# Design review: a minibinder against a clostridial cupin domain protein

Target sequence: MKISFDTIAESAIENFKGGEGTFHVHMFQDMNNKIMRGRLVPGSSIGTHMHETNSEIIYVLSGVGTMEYEDTKEKLYPGDCHYCPQGATHSLSNEGSEDLIFFAVVPEHEH

Starting binder sequence: GIAERLMALAARVRTPAEVEAVAAEIRELLREDIAQEPGSARRAYLLRTADEELAVFVAKMRELMSDPSLSPAEKRERGMRIGENLYASIFFDV

The target is a cupin domain protein from Clostridia, and the binder is a helical minibinder of 94 residues. In the starting complex, binder helix 3 lies against polar target loops carrying E52, T53, E108 and E110. Helix 4 runs along the target strand from S11 to E14 and reaches Q29 and K34. The binder's C-terminal tail, positions 92 to 94, meets a largely nonpolar target surface made of I13, F16, F23, V25, M27 and M36, with K34 and H49 alongside.

All structures and outcomes here are computed rather than measured, with each effect judged by comparing how a model rates the predicted interfaces. Each trial is made on the working design, meaning the best so far, and compared with it.

## Helix 3 and the end of helix 4

Trial 1 swaps Y to L at position 45, in helix 3, and the variant ranks lower. Leucine rests against target E52 and T53 just as tyrosine does, and binder D93 even gains a hydrogen bond to target N54. The contacts do not explain the drop, though a broad ring with a hydroxyl may suit this polar loop better than an aliphatic branch.

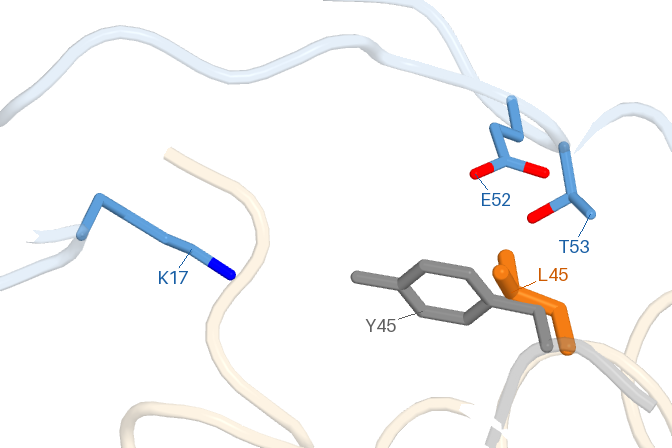
Y to L at position 45 beside target K17, E52 and T53, with the old side chain in gray, the new one in orange and target residues in blue. Only one of the repeated predictions is pictured each time, with dashes for its possible hydrogen bonds; only those that persist from model to model count as bonds in the text.

Trial 2 changes F to Q at position 92, the first residue of the tail. This is expected to reduce affinity sharply. Phenylalanine covers target I13, F16, V25 and M27, whereas glutamine keeps only M27. Binder D93 picks up a hydrogen bond to target N54 but loses its salt bridge with K34, and binder N85 loses its hydrogen bond to the target A12 backbone. A flexible polar amide is probably a poor substitute for a ring on this hydrophobic patch.

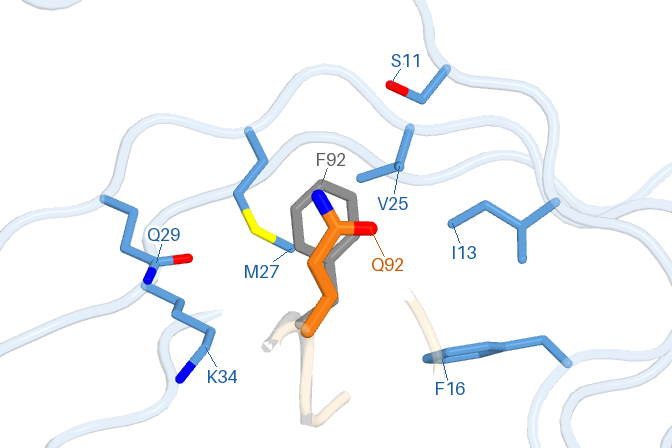
F to Q at position 92, among target S11, I13, F16, V25, M27, Q29 and K34.

In trial 3, F to D at position 91 makes the design less likely to bind, by the model. The backbone of F91, at the end of helix 4, hydrogen-bonds to target K34; aspartate bonds to target Q29 instead. Binder Y87 loses its own bond to Q29, binder N85 lets go of target A12, and binder D93 turns from target K34 toward K17 and N54. The added charge appears to rearrange the local polar network at a net cost.

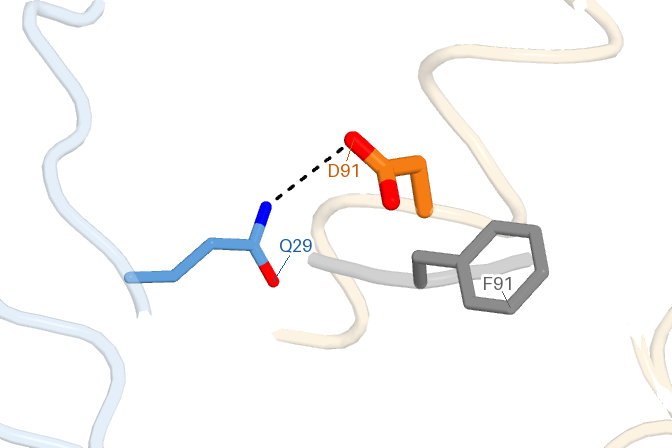
F to D at position 91, with target Q29.

## The charged edge of the site

Trial 4, P to Q at position 38, leaves the ranking essentially unchanged and is not kept. The position sits in the loop before helix 3, where either residue only grazes target H111, so there is probably little to gain or lose from this swap.

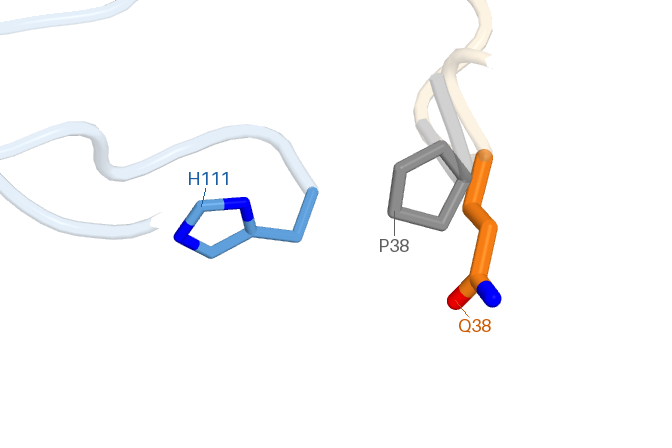
P to Q at position 38, near target H111.

Trial 5 combines P to H at position 38 with D to Y at position 93. The pair ranks far lower. The model cannot place this binder reliably, so its new contacts are unknown. In the working design P38 merely brushes target H111, while D93 forms a salt bridge with target K34. Losing that charge is the more plausible cause, but neither swap is tested alone.

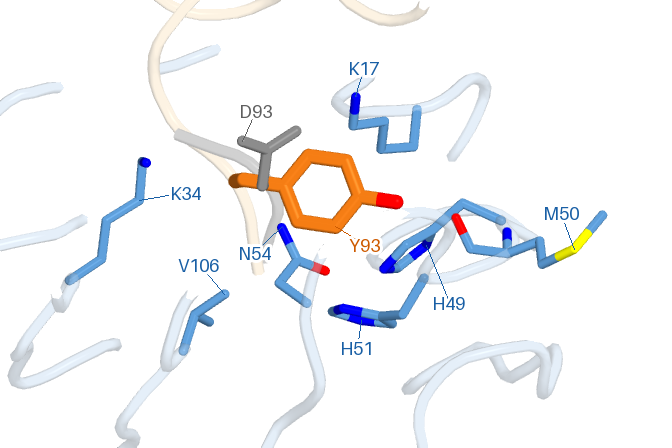
D to Y at position 93, with target K17, K34, H49, M50, H51, N54 and V106.

Trial 6 swaps R to E at position 42, in helix 3, and a large loss of affinity is predicted. Arginine lies against target T53 and E108, hydrogen-bonding to the first and forming a salt bridge with the second, despite the like charge of target K34 nearby. With glutamate, no dependable binding arrangement emerges. The reversal presumably turns attraction to E108 into repulsion.

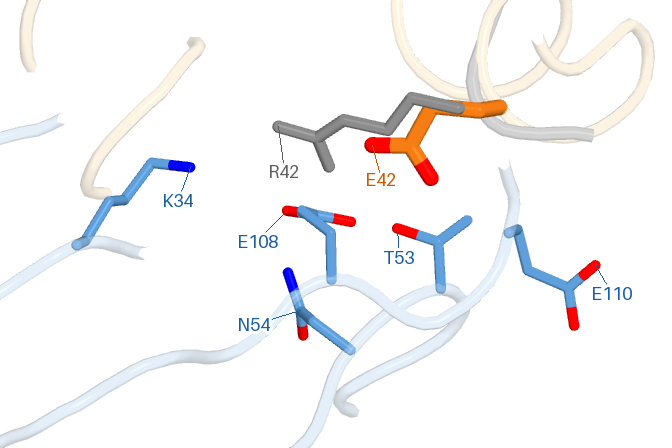
R to E at position 42, with the variant laid onto the earlier design's pose beside target K34, T53, N54, E108 and E110.

## The tail and helix 3

Trial 7 changes V to P at position 94, the last residue, and ranks lower. Proline keeps valine's contacts with target F16, F23 and M36, along with the backbone hydrogen bond to target H49. Binder D93 gains bonds to target H51 and N54, while binder N85 loses its bond to target A12. These shifts give no clear explanation; proline's restricted backbone may fit the tail less comfortably.

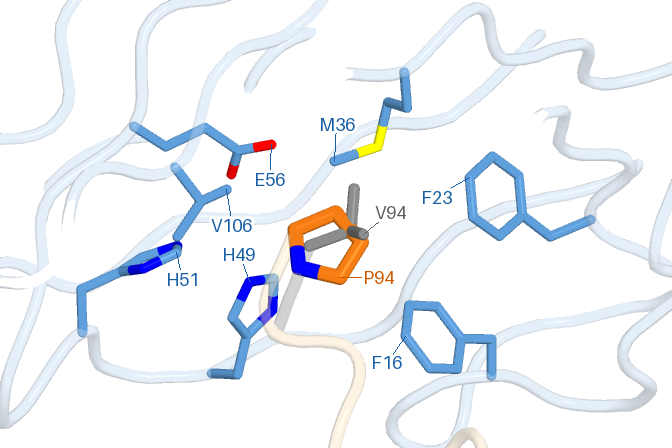
V to P at position 94, among target F16, F23, M36, H49, H51, E56 and V106.

Trial 8 changes F to Y at position 92 and is expected to enhance affinity. Tyrosine covers the same target residues as phenylalanine: I13, F16, V25 and M27. Next door, binder D93 adds a salt bridge with target K17 and a hydrogen bond to N54. Those additions may help, but both also appear in trial 3, so they do not settle the reason. Together with the glutamine result, this suggests that the patch favors an aromatic ring and has room for a hydroxyl. Y92 enters the working design.

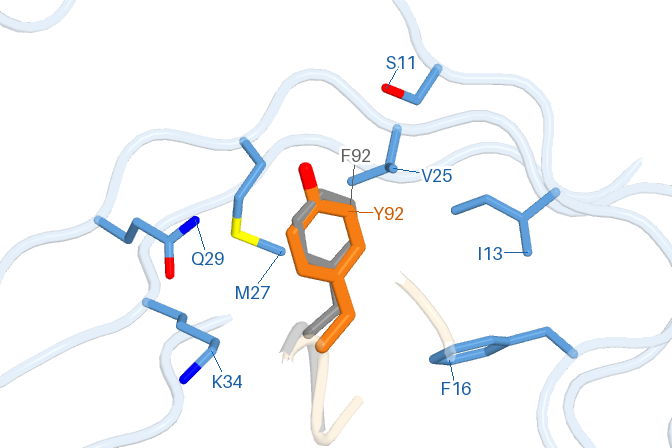
F to Y at position 92, among target S11, I13, F16, V25, M27, Q29 and K34.

With A to Y at position 41, trial 9 ranks below the new working design. Alanine on helix 3 sits against target E110. Tyrosine gives up that contact and only skims target E52, T53 and Q86, while binder Y92 loses touch with target I13. The larger side chain seems to find no seat of its own and may nudge the binder out of position.

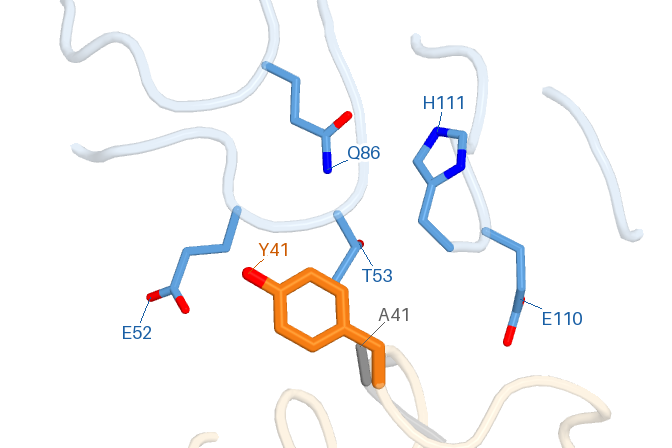
A to Y at position 41, with target E52, T53, Q86, E110 and H111.

Trial 10 swaps L to D at position 46, also in helix 3. By the model, the variant is far less likely to bind. Leucine has no consistent contact with the target, yet with aspartate the predicted complex becomes uncertain. Interface contacts cannot account for this. The leucine may support the binder's own fold, which a charge between the helices would disturb.

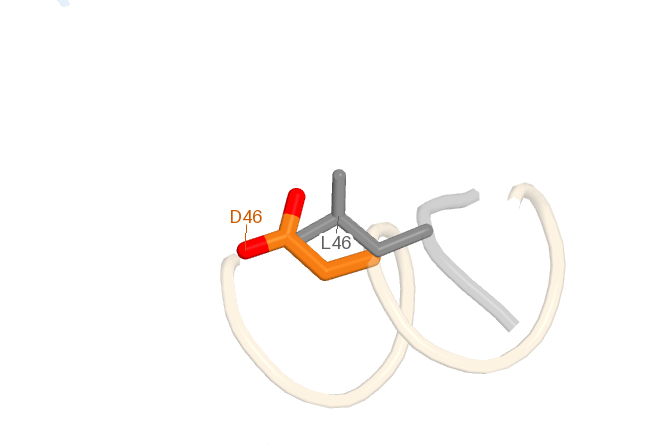
L to D at position 46, with no target residue close enough to be drawn.

Trial 11, V to L at position 94, is expected to reduce affinity. Leucine meets the same target F16, F23 and M36 and retains the backbone bond to H49. Elsewhere, binder D93 loses its salt bridge with target K17, and binder R42 no longer rests against target T53. The extra bulk brings no new partner and may shift the surrounding interface.

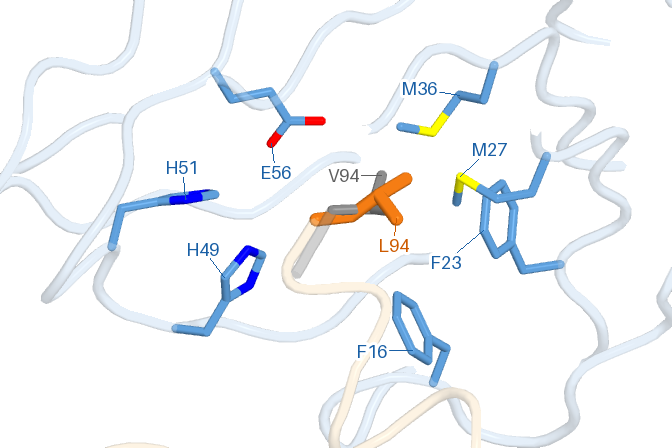
V to L at position 94, among target F16, F23, M27, M36, H49, H51 and E56.

## Helix 4 along the target strand

In trial 12, E to A at position 84 lowers the ranking. Glutamate hydrogen-bonds to target S11, whereas alanine makes no lasting contact. The neighboring binder N85 also loses its bonds to the backbone of target A12 and E14. In this design, E84 probably helps hold the helix in register with the strand.

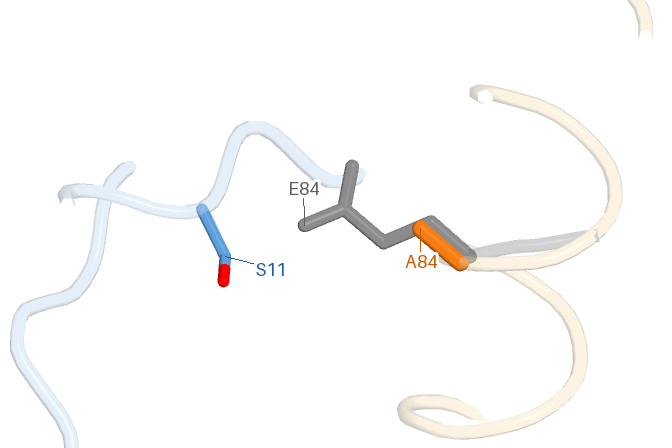
E to A at position 84, beside target S11.

In trial 13, A to L at position 88 makes the design more likely to bind, by the model. Alanine touches only target I13, while leucine spans S11 and I13. Binder N85 now also leans on target E14, binder D93 lies against target K34, and binder Y45 gains a hydrogen bond to target K17.

Some hydrogen bonds disappear in exchange: those from binder E84, N85 and Y87 to target S11, A12 and Q29, respectively. Fuller side-chain packing along the strand appears to outweigh them. The working design now carries L88 and Y92.

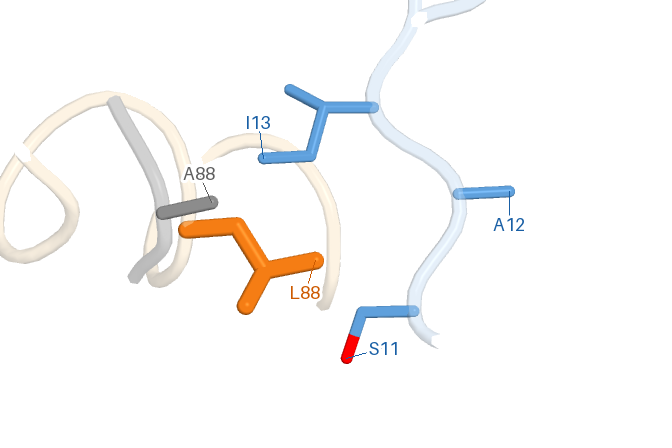
A to L at position 88, beside target S11, A12 and I13.

Trial 14 swaps N to A at position 85 and ranks far lower. Asparagine lies against target I13 and E14 and hydrogen-bonds to the E14 backbone. Alanine keeps none of this, and the bond from binder Y45 to target K17 goes too. An amide can pair with the exposed backbone of a strand as a methyl group cannot, which likely makes N85 an anchor for this helix.

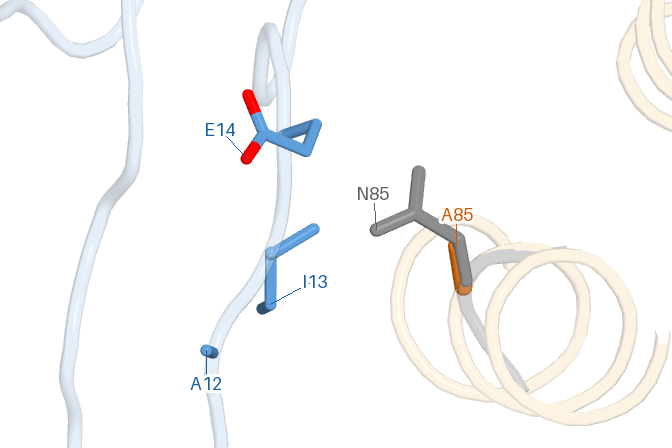
N to A at position 85, beside target A12, I13 and E14.

## The tail pocket and the strand edge

Trial 15 pairs Y to P at position 92 with D to F at position 93, and is expected to reduce affinity greatly. The model finds no trustworthy placement for the variant. The swaps remove both the ring that covers target I13, F16, V25 and M27 and the carboxylate that pairs with target K34. Either loss could matter, as could proline's effect on the path of the tail, and the trial cannot separate them.

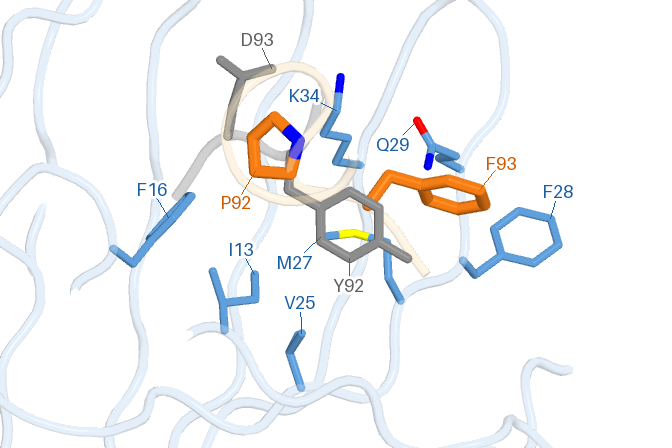
Y to P at position 92 and D to F at position 93, with the variant laid onto the earlier design's pose near target I13, F16, V25, M27, F28, Q29 and K34.

Trial 16 combines D to Q at position 93 with V to L at position 94. The result ranks far below the working design. Aspartate contacts target K34 and V106 and forms the salt bridge with K34; neutral glutamine makes only glancing contact with these and with target K17, M36 and N54. Leucine keeps valine's contacts, which in this design extend to target I46, F102 and H51, and adds E56. Binder R42 loses its hydrogen bond to target T53.

Leucine alone causes a smaller drop in trial 11, so the missing charge plausibly adds to the damage. That comparison is imperfect, because trial 11 uses an earlier working design.

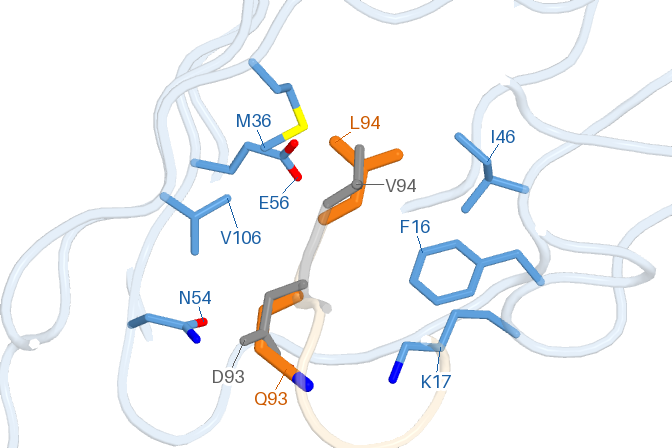
D to Q at position 93 and V to L at position 94, among target F16, K17, M36, I46, N54, E56 and V106.

Trial 17 combines A to R at position 3 with V to A at position 94, and ranks higher. In helix 1, where alanine has no regular partner on the target, arginine reaches out to hydrogen-bond with target S11. At the other end of the chain, A94 keeps target F23, M36 and the backbone bond to H49, but gives up F16, I46, F102 and the bond to H51. Binder N85 also loses contact with target I13.

The gain could come from the new bond to S11, from an easier fit for a smaller terminal residue, or from both. Neither swap is isolated, and both join the working design.

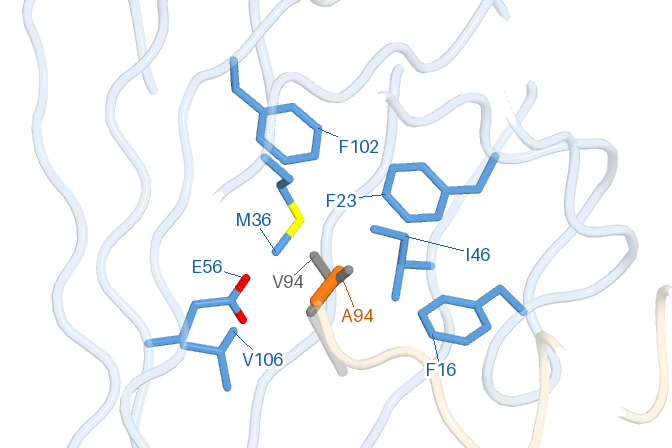
V to A at position 94, among target F16, F23, M36, I46, E56, F102 and V106.

Trial 18 changes N to I at position 85, which the model makes less likely to bind. Isoleucine only brushes target A12 and E14, and its side chain cannot reproduce asparagine's hydrogen bond to the E14 backbone. Binder R81 gains a bond to the target A12 backbone, which may compensate in part. As with alanine, a nonpolar side chain seems unable to do the amide's job, and N85 stays.

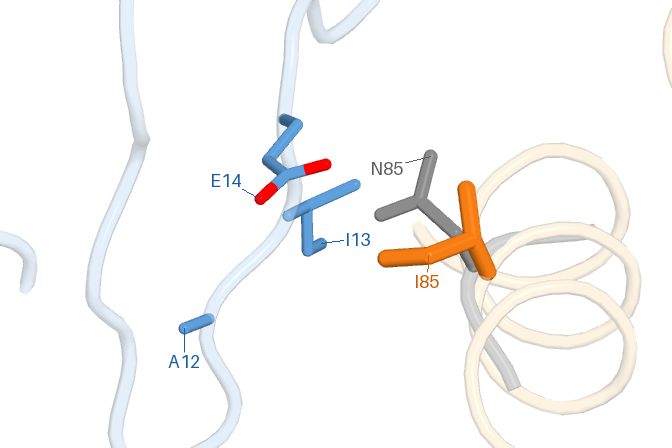
N to I at position 85, beside target A12, I13 and E14.

## The whole interface

The best design overall comes from trial 17. It carries A to R at position 3, A to L at position 88, F to Y at position 92 and V to A at position 94. It ranks far higher than the starting binder, and its interface is predicted with confidence.

Final binder sequence: GIRERLMALAARVRTPAEVEAVAAEIRELLREDIAQEPGSARRAYLLRTADEELAVFVAKMRELMSDPSLSPAEKRERGMRIGENLYLSIFYDA

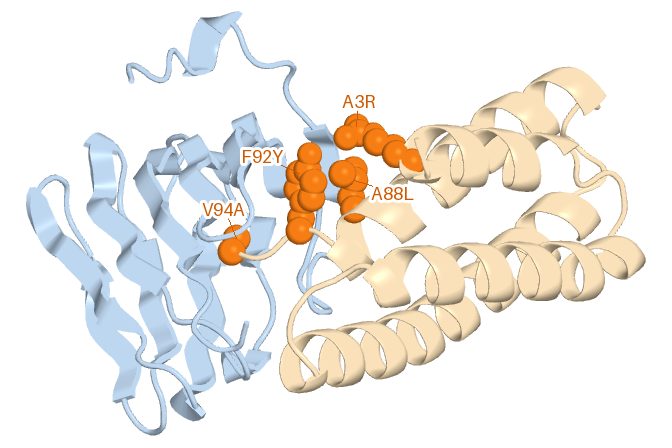
The whole final complex, with the target in pale blue, the binder in pale orange and the side chains that differ from the start as orange spheres.

In the tail, the predictions favor an aromatic ring at binder position 92 over target I13, F16, V25 and M27, with tyrosine ahead of phenylalanine and glutamine far behind. They also favor keeping aspartate at 93 beside target K34. Every variant lacking it ranks far lower, although each carries a second swap. Position 94 meets target F23 and M36 and offers its backbone to H49. Valine does better there than leucine or proline, and alanine is supported only in company with R3.

Along the target strand, the model prefers asparagine at binder position 85 for the E14 backbone and leucine at 88 against S11 and I13. A hydrogen-bonding partner for target S11 also looks useful, a role filled by binder E84 at the start and R3 at the end. On helix 3, it favors arginine at 42 facing target E108, tyrosine over leucine at 45, and alanine over tyrosine at 41. Binder R48 pairs with target E52 in both the starting and final designs but is untested.

The predictions argue against acidic residues at binder positions 42, 46 and 91, nonpolar replacements at 85, and any tail that gives up its ring or its aspartate.